# Fitting a Minibinder to a Flavobacterium Plug Domain Protein

How does a small protein grip a surface where greasy side chains lie among charged and polar ones? Covering hydrocarbon is favorable, but taking water away from a charge is costly unless a partner replaces it. That was the problem posed by a site made of strands, a helix and a loop on the TonB-dependent receptor plug domain-containing protein from Flavobacterium.

The target sequence was: MRTIIIAIISLLSFSMHSQNRYELQDQGKDKFYLSDFITQMADRKIIKTEPIIVIDGKPYRFQDLEKEKLPLYKNQIEKITLLDREKGIAIYGNFAEGGVVIVTTNKKENSGSHE

The starting minibinder, 80 residues long, was: QSSSLKLEAMRIRDGGREDEAVILVEGGRILAMSEFLAEFLNVSPEDFVGHTLEELLEYVRENASPRAVEVLKEMIRELQ

Predicted complex (target, then binder):
């Protein structure tokens, strides 16, 4: 009886854990810019709620963002491109089942990106 | 005006593996590529996103196999 009650409380605590997935590095409301966009696009059935995010060719899977914010500020975002399930899976495999959000940033070229 | 997205996929065999090599292009510039294609061409996708297909081809000519060059040329032709 007591062991069951303790386990239930622990499960409820994990259920209520705040998820900060898709948060940007910004302070205040700007940190929710991308998560709000994803919610809107999922509500319109363009993507699902757990897309992968690709920033300048580098993918971030839903599970990669479980405890970390995206390495991205709102003012760095130049363009967002959505891929449906079919195109997403073709490029990134089954991890893209929920669709893909491609972020193009306004980064500048530098000598560190030479081949 | 937004440029159209173009996707090219080619099934290729490399070292006993067979998989799809996929590239996504917008406005003549690379938007994404599959991991298999990147490995086949010996590139990192993030080094070529935002670059043209010609820039990618020039790099591959100098740094990858002749077969990789032939496959990439075919993929470029199909994207046109």
């Amino acid at each position: 009886m007591r062991t069951i009650i303790i386990a239930i409380i622990s499960l409820l605590s994990f259920s209520m854990h705040s998820q900060n997935r898709y948060e940007l590095q910004d302070q205040g409301k700007d940190k929710f810019y991308l998560s709000d966009f994803i919610t809107q696009m999922a509500d319109r059935k363009i993507i699902k709620t757990e897309p992968i995010i690709v920033i300048d060719g580098k993918p971030y899977r839903f599970q990669d963002l479980e405890k970390e914010k995206l390495p991205l500020y709102k003012n760095q975002i130049e363009k967002i491109t959505l891929l449906d399930r079919e195109k997403g899976i073709a490029i990134y495999g089954n991890f893209a089942e929920g669709g893909v959000v491609i972020v193009t940033t306004n980064k500048k070229e530098n000598s560190g990106s030479h081949e | 005006q937004s440029s159209s997205l173009k996707l090219e996929a080619m099934r290729i065999r490399d070292g006993g593996r067979e998989d799809e090599a996929v590239i996504l292009v917008e406005g003549g510039r690379i938007l994404a590529m599959s991991e298999f294609l990147a490995e086949f061409l010996n590139v990192s996708p993030e080094d070529f996103v935002g670059h043209t297909l010609e820039e990618l081809l020039e790099y591959v000519r100098e740094n990858a196999s002749p077969r990789a060059v032939e496959v990439l040329k075919e993929m470029i032709r199909e994207l046109q």

Nothing here was measured: all structures and binding outcomes were computational predictions.

At the outset, binder Leu7, Val22, Ala32 and Ser34 lay against the target helix carrying Lys87, Ala90 and Ile91. Binder Leu5, Glu26 and Leu31 met the target's strands, Leu24 spanned strand and helix, and Val49 rested on the target loop at Asp56 and Gly57. A script made each variant from the best design so far, which I'll call the parent.

## Across the target's strands and helix

In the E26R/D47L/Y59I variant, predicted recognition of the target was far poorer than in the parent. Binder Glu26 had formed a salt bridge with target Lys79, while binder Asp47 only grazed target Ser113 and binder Tyr59 had no stable contact. The variant could not be placed reliably. An arginine facing a lysine suggests repulsion, though the other edits may have contributed.

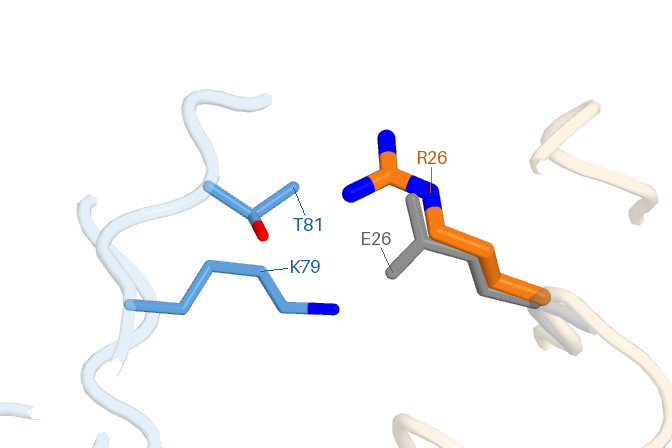
E26R laid onto the parent's pose near target Lys79 and Thr81, with the old side chain gray, the new one orange and target residues blue. Dashes in these pictures mark polar contacts in a single prediction; the discussion ignores those that don't recur across predictions.

For predicted binding, S2N/L7M/D14F was highly beneficial. On the binder's first strand, Leu7 had touched target Lys87, and Met7 reached both Lys87 and Ile91. Binder positions 2 and 14 had no lasting contact before or after. Methionine's longer, flexible chain plausibly covered more of the helix, but it was not tested alone. All three edits were carried forward.

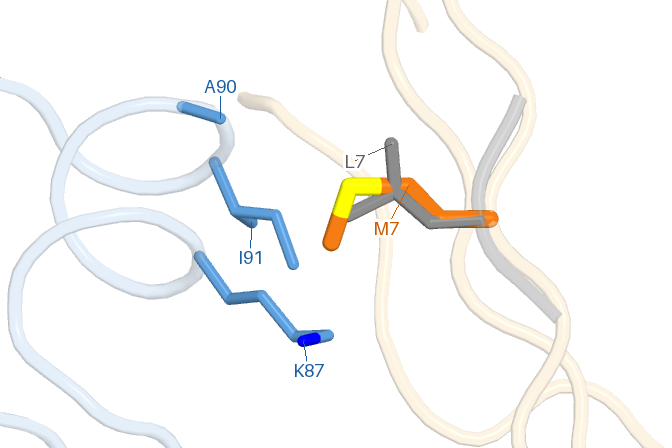
L7M with target Lys87, Ala90 and Ile91.

The modelled effect of L24F was a large drop in target engagement relative to the parent. Leu24, on the binder's second strand, had nestled against target Leu83 and Ile91, and with phenylalanine no convincing complex emerged. Both side chains are hydrophobic, so I'd infer a problem of shape, with a rigid ring fitting poorly where leucine had sat.

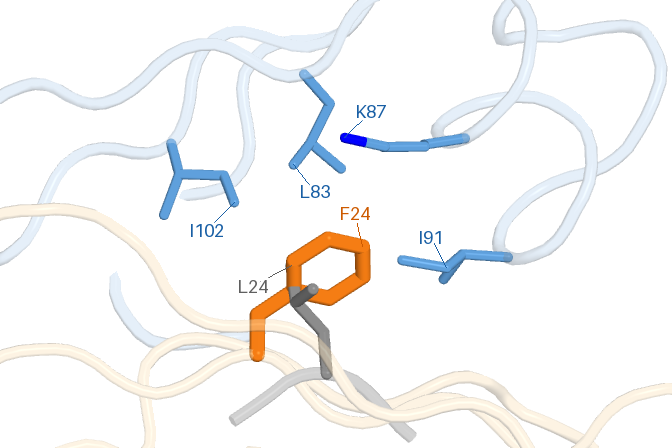
L24F with target Leu83, Lys87, Ile91 and Ile102.

Against the parent, S34Y likely lost on predicted binding, and by a wide margin. The small Ser34, in a binder loop, had rested on target Ile91. Tyrosine left the binder's placement uncertain, perhaps because a loop so close to the target helix had no room for an aromatic ring.

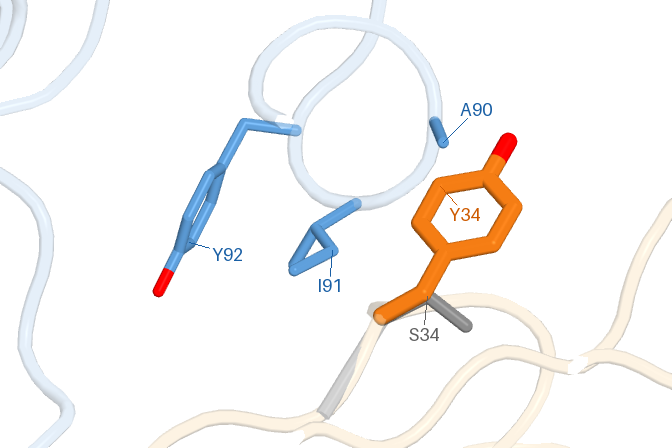
S34Y with target Ala90, Ile91 and Tyr92.

In the V22E/L24Y/E26L variant, computed recognition was much weaker than in the parent. Along the binder's second strand, Val22 had by now settled on target Ile91, Leu24 touched target Leu83 and Ile91, and Glu26 paired with target Lys79. No dependable arrangement remained. A charge beside hydrocarbon, a bulky ring and a missing salt bridge were all plausible causes.

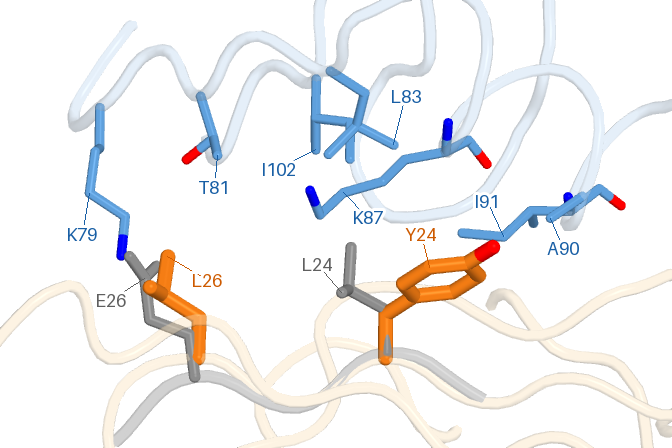
L24Y/E26L laid onto the parent's pose, with target Lys79, Thr81, Leu83, Lys87, Ala90, Ile91 and Ile102.

For expected binding, L31E was very harmful. Leu31, on the binder's third strand, had covered target Thr81 and Ile102, and the glutamate variant found no well-defined position. A carboxylate there would probably have to shed water against a largely nonpolar patch, a cost that nearby target Lys79 apparently did not repay.

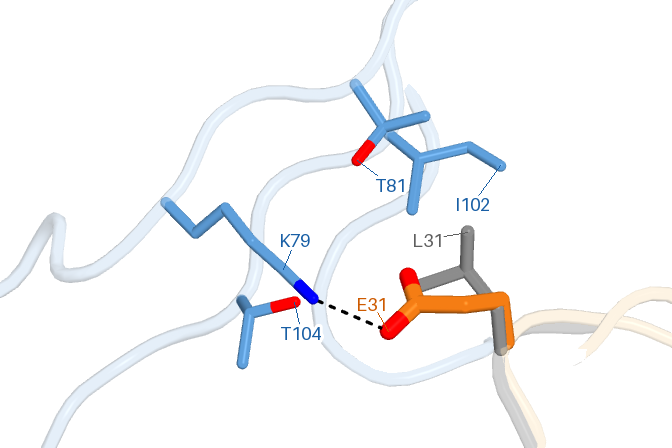
L31E with target Lys79, Thr81, Ile102 and Thr104.

## The binder's sheet and its margins

The predicted effect of E20V was reduced engagement relative to the parent. Position 20, on the binder's second strand, made no persistent target contact as either glutamate or valine, so the contacts did not explain this loss.

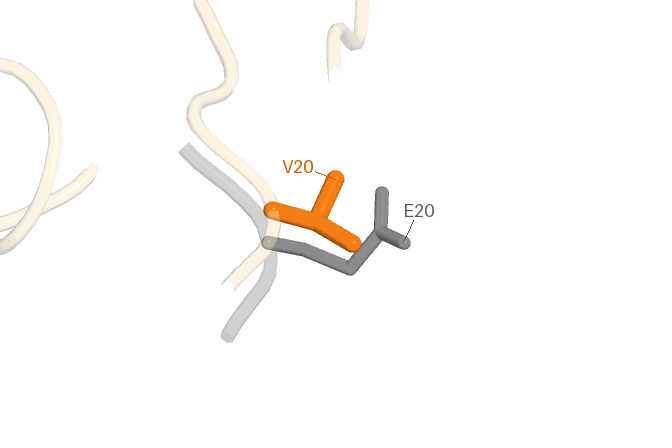
E20V, with no target residue close enough to be drawn.

Against the parent, L31E/M33L/A64S likely lost heavily on computed binding. Binder Leu31 had lain on target Thr81 and Ile102, binder Met33 had just brushed target Ile91, and binder Ala64 had no regular partner. Again the docking was unreliable. Since L31E alone had done similar damage, the simplest reading was that its companions failed to rescue it.

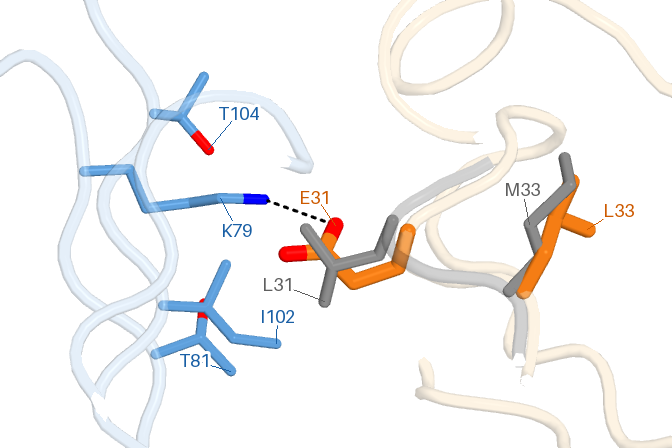
L31E/M33L with target Lys79, Thr81, Ile102 and Thr104.

In the V22P/L24I/S34N variant, modelled recognition was far poorer than in the parent. Binder Pro22 only skimmed target Ala90 and Ile91, whereas valine had sat against Ile91. Binder Ile24 kept leucine's partners, and Asn34 stayed on target Ile91 while adding hydrogen bonds to the backbone of Ala90 and Ile91.

But the whole binder shifted. Its Glu20 gained target Ala90, while its Leu5, Met7 and Ala32 lost target Thr81, Lys87 and Ile91, respectively. Proline may have distorted the strand, though that edit was not isolated. The new hydrogen bonds apparently could not make up for packing lost elsewhere.

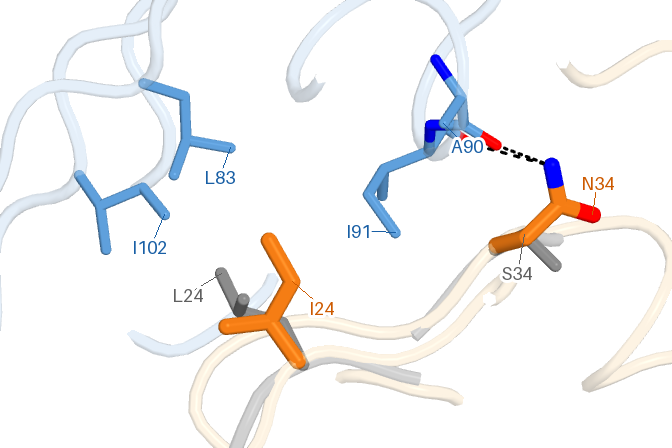
L24I/S34N with target Leu83, Ala90, Ile91 and Ile102.

For predicted binding, L31G was severely damaging. Glycine removed the binder side chain that had covered target Thr81 and Ile102, and no trustworthy pose was found. Because this edit added no charge, it suggested that losing leucine's packing was a problem shared with L31E. Glycine may also have loosened the strand.

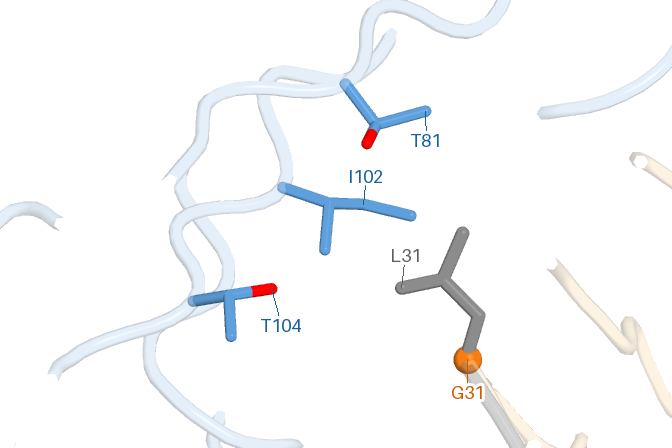
L31G laid onto the parent's pose, with target Thr81, Ile102 and Thr104.

The computed effect of A32E was sharply reduced engagement relative to the parent. Ala32, on the binder's third strand, had set its methyl group against target Ile91. With glutamate, the complex was no longer well defined. The surroundings were mostly hydrophobic, so both the added bulk and the charge could have been unwelcome.

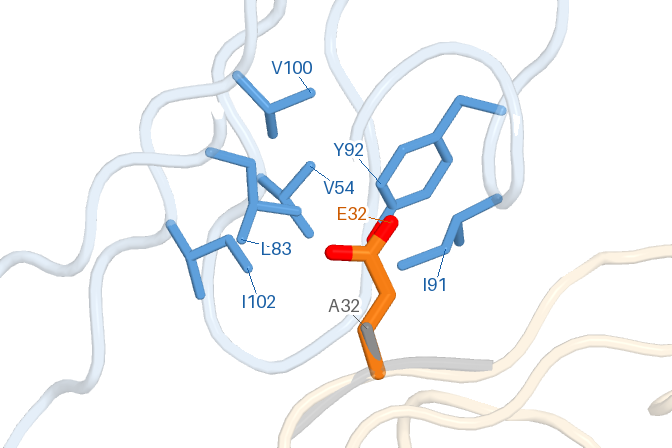
A32E laid onto the parent's pose, with target Val54, Leu83, Ile91, Tyr92, Val100 and Ile102.

Against the parent, M7I/S34N/E35G likely lost on modelled binding. Binder Met7 had spanned target Lys87 and Ile91, but Ile7 scarcely reached Ile91. Binder Asn34 preserved serine's contact with that same residue, position 35 remained marginal, and Val22 lost its hold on it. Thinner coverage of the target helix was a reasonable explanation, though no single edit could be blamed.

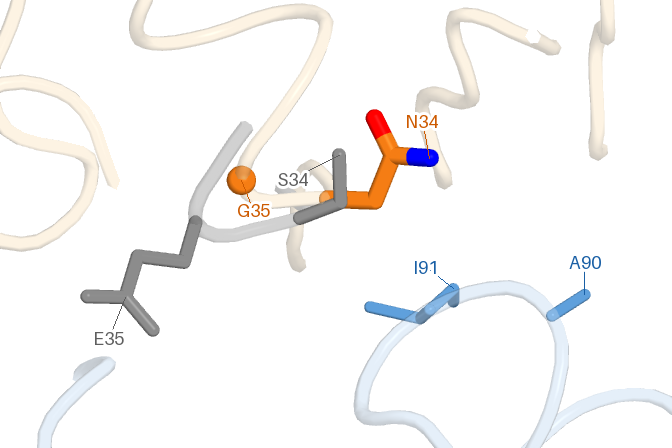
S34N/E35G with target Ala90 and Ile91.

In the V25T variant, predicted recognition was improved over the parent. This exchanged a methyl group for a hydroxyl on the binder's second strand, between Leu24 and Glu26. Neither valine nor threonine consistently touched the target, so the contacts offered no reason for the gain. The variant became the parent.

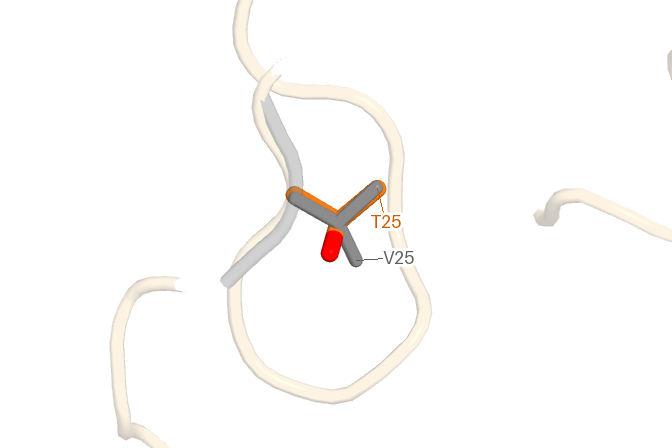
V25T, with no target residue near enough to be drawn.

## The loop contacts and the hydrophobic center

For expected binding, G15R/P45V/F48Q was beneficial. All three edits lay in binder loops. Pro45 had only glanced off target Gly57, whereas Val45 settled against it; binder positions 15 and 48 had no sustained contact either way. Glycine leaves its backbone accessible, and valine may have covered it better, although the gain belonged to the set. All three were kept.

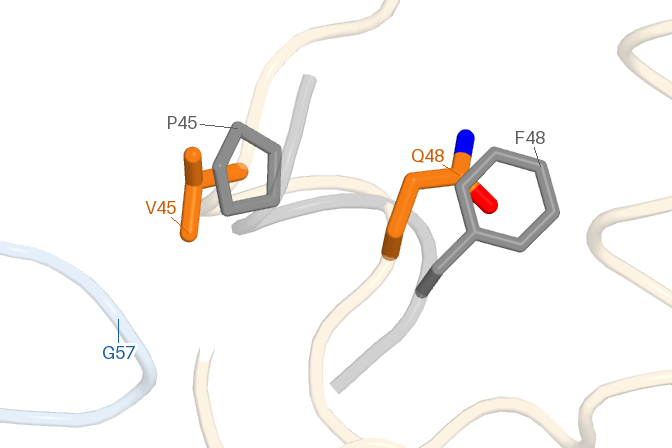
P45V/F48Q with target Gly57.

The modelled effect of M7G/L24M/E46Q was weaker engagement than in the parent. Binder Gly7 gave up methionine's contacts with target Lys87 and Ile91. Binder Met24 retained target Leu83 and Ile91 and added Lys87, while binder residue 46 leaned on target Lys58 as either glutamate or glutamine. The extra reach at 24 may have been outweighed by the missing side chain at 7, or by the loss of a negative charge near lysine.

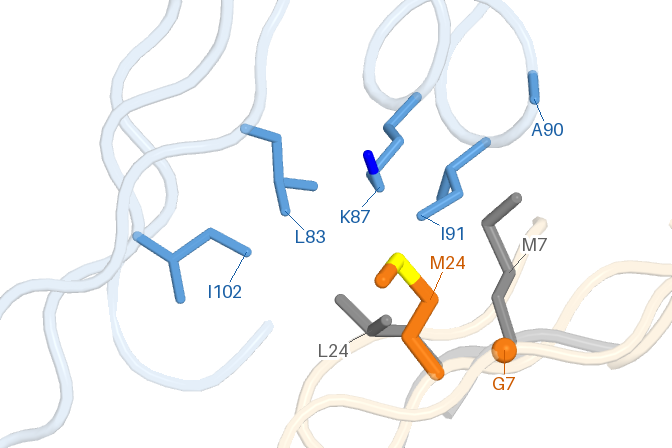
L24M/M7G with target Leu83, Lys87, Ala90, Ile91 and Ile102.

Against the parent, A32V likely lost a great deal of predicted binding. Binder Ala32 had touched target Ile91, and Val32 touched both Ile91 and Ile102, so the contacts alone did not explain the result. Crowding would fit both this variant and A32E, since each put a larger side chain in alanine's place.

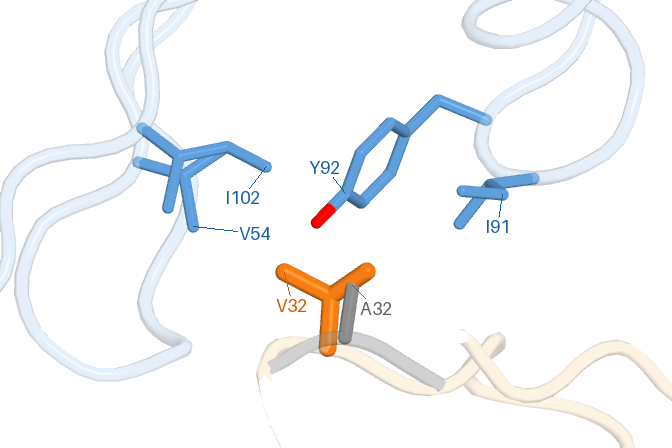
A32V with target Val54, Ile91, Tyr92 and Ile102.

## The interface as a whole

The best design carried S2N/L7M/D14F, V25T and G15R/P45V/F48Q. It was predicted to bind far better than the start, and its interface was modelled with confidence.

Its sequence was: QNSSLKMEAMRIRFRGREDEAVILTEGGRILAMSEFLAEFLNVSVEDQVGHTLEELLEYVRENASPRAVEVLKEMIRELQ

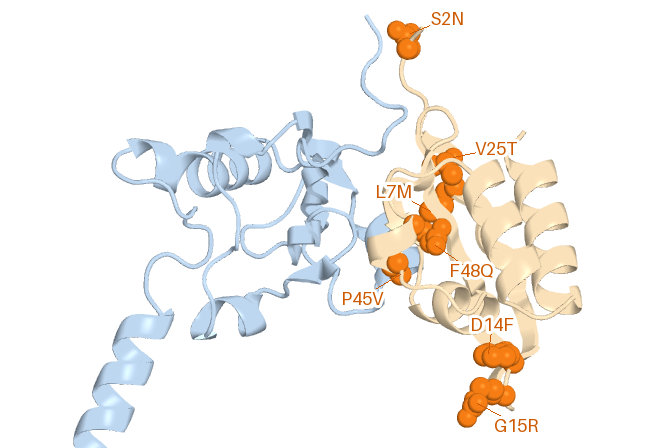
The final complex, with the target pale blue, the binder pale orange and side chains that differ from the start as orange spheres.

So what did this target want from a binder? The predictions favored closely fitted, mostly nonpolar cover around target Ile91: a long, flexible methionine at binder position 7, valine at 22, leucine at 24, and small residues, alanine and serine, at 32 and 34. Over the target's strands, they favored binder Leu31 on Thr81 and Ile102, accompanied by binder Leu5 and an acidic Glu26 opposite target Lys79. At the target loop from Asp56 to Lys58, the preferred design offered Val45, Glu46 and Val49.

Single edits gave the clearest predicted warnings: avoid aromatic rings at binder positions 24 and 34, glutamate or glycine at 31, and enlarging the alanine at 32. The preferences at 7, 22, 26, 45 and 46 rested on combined edits and were less certain, and positions 5 and 49 were never varied. Overall, the predictions favored preserving the snug fit at the center over adding contacts there.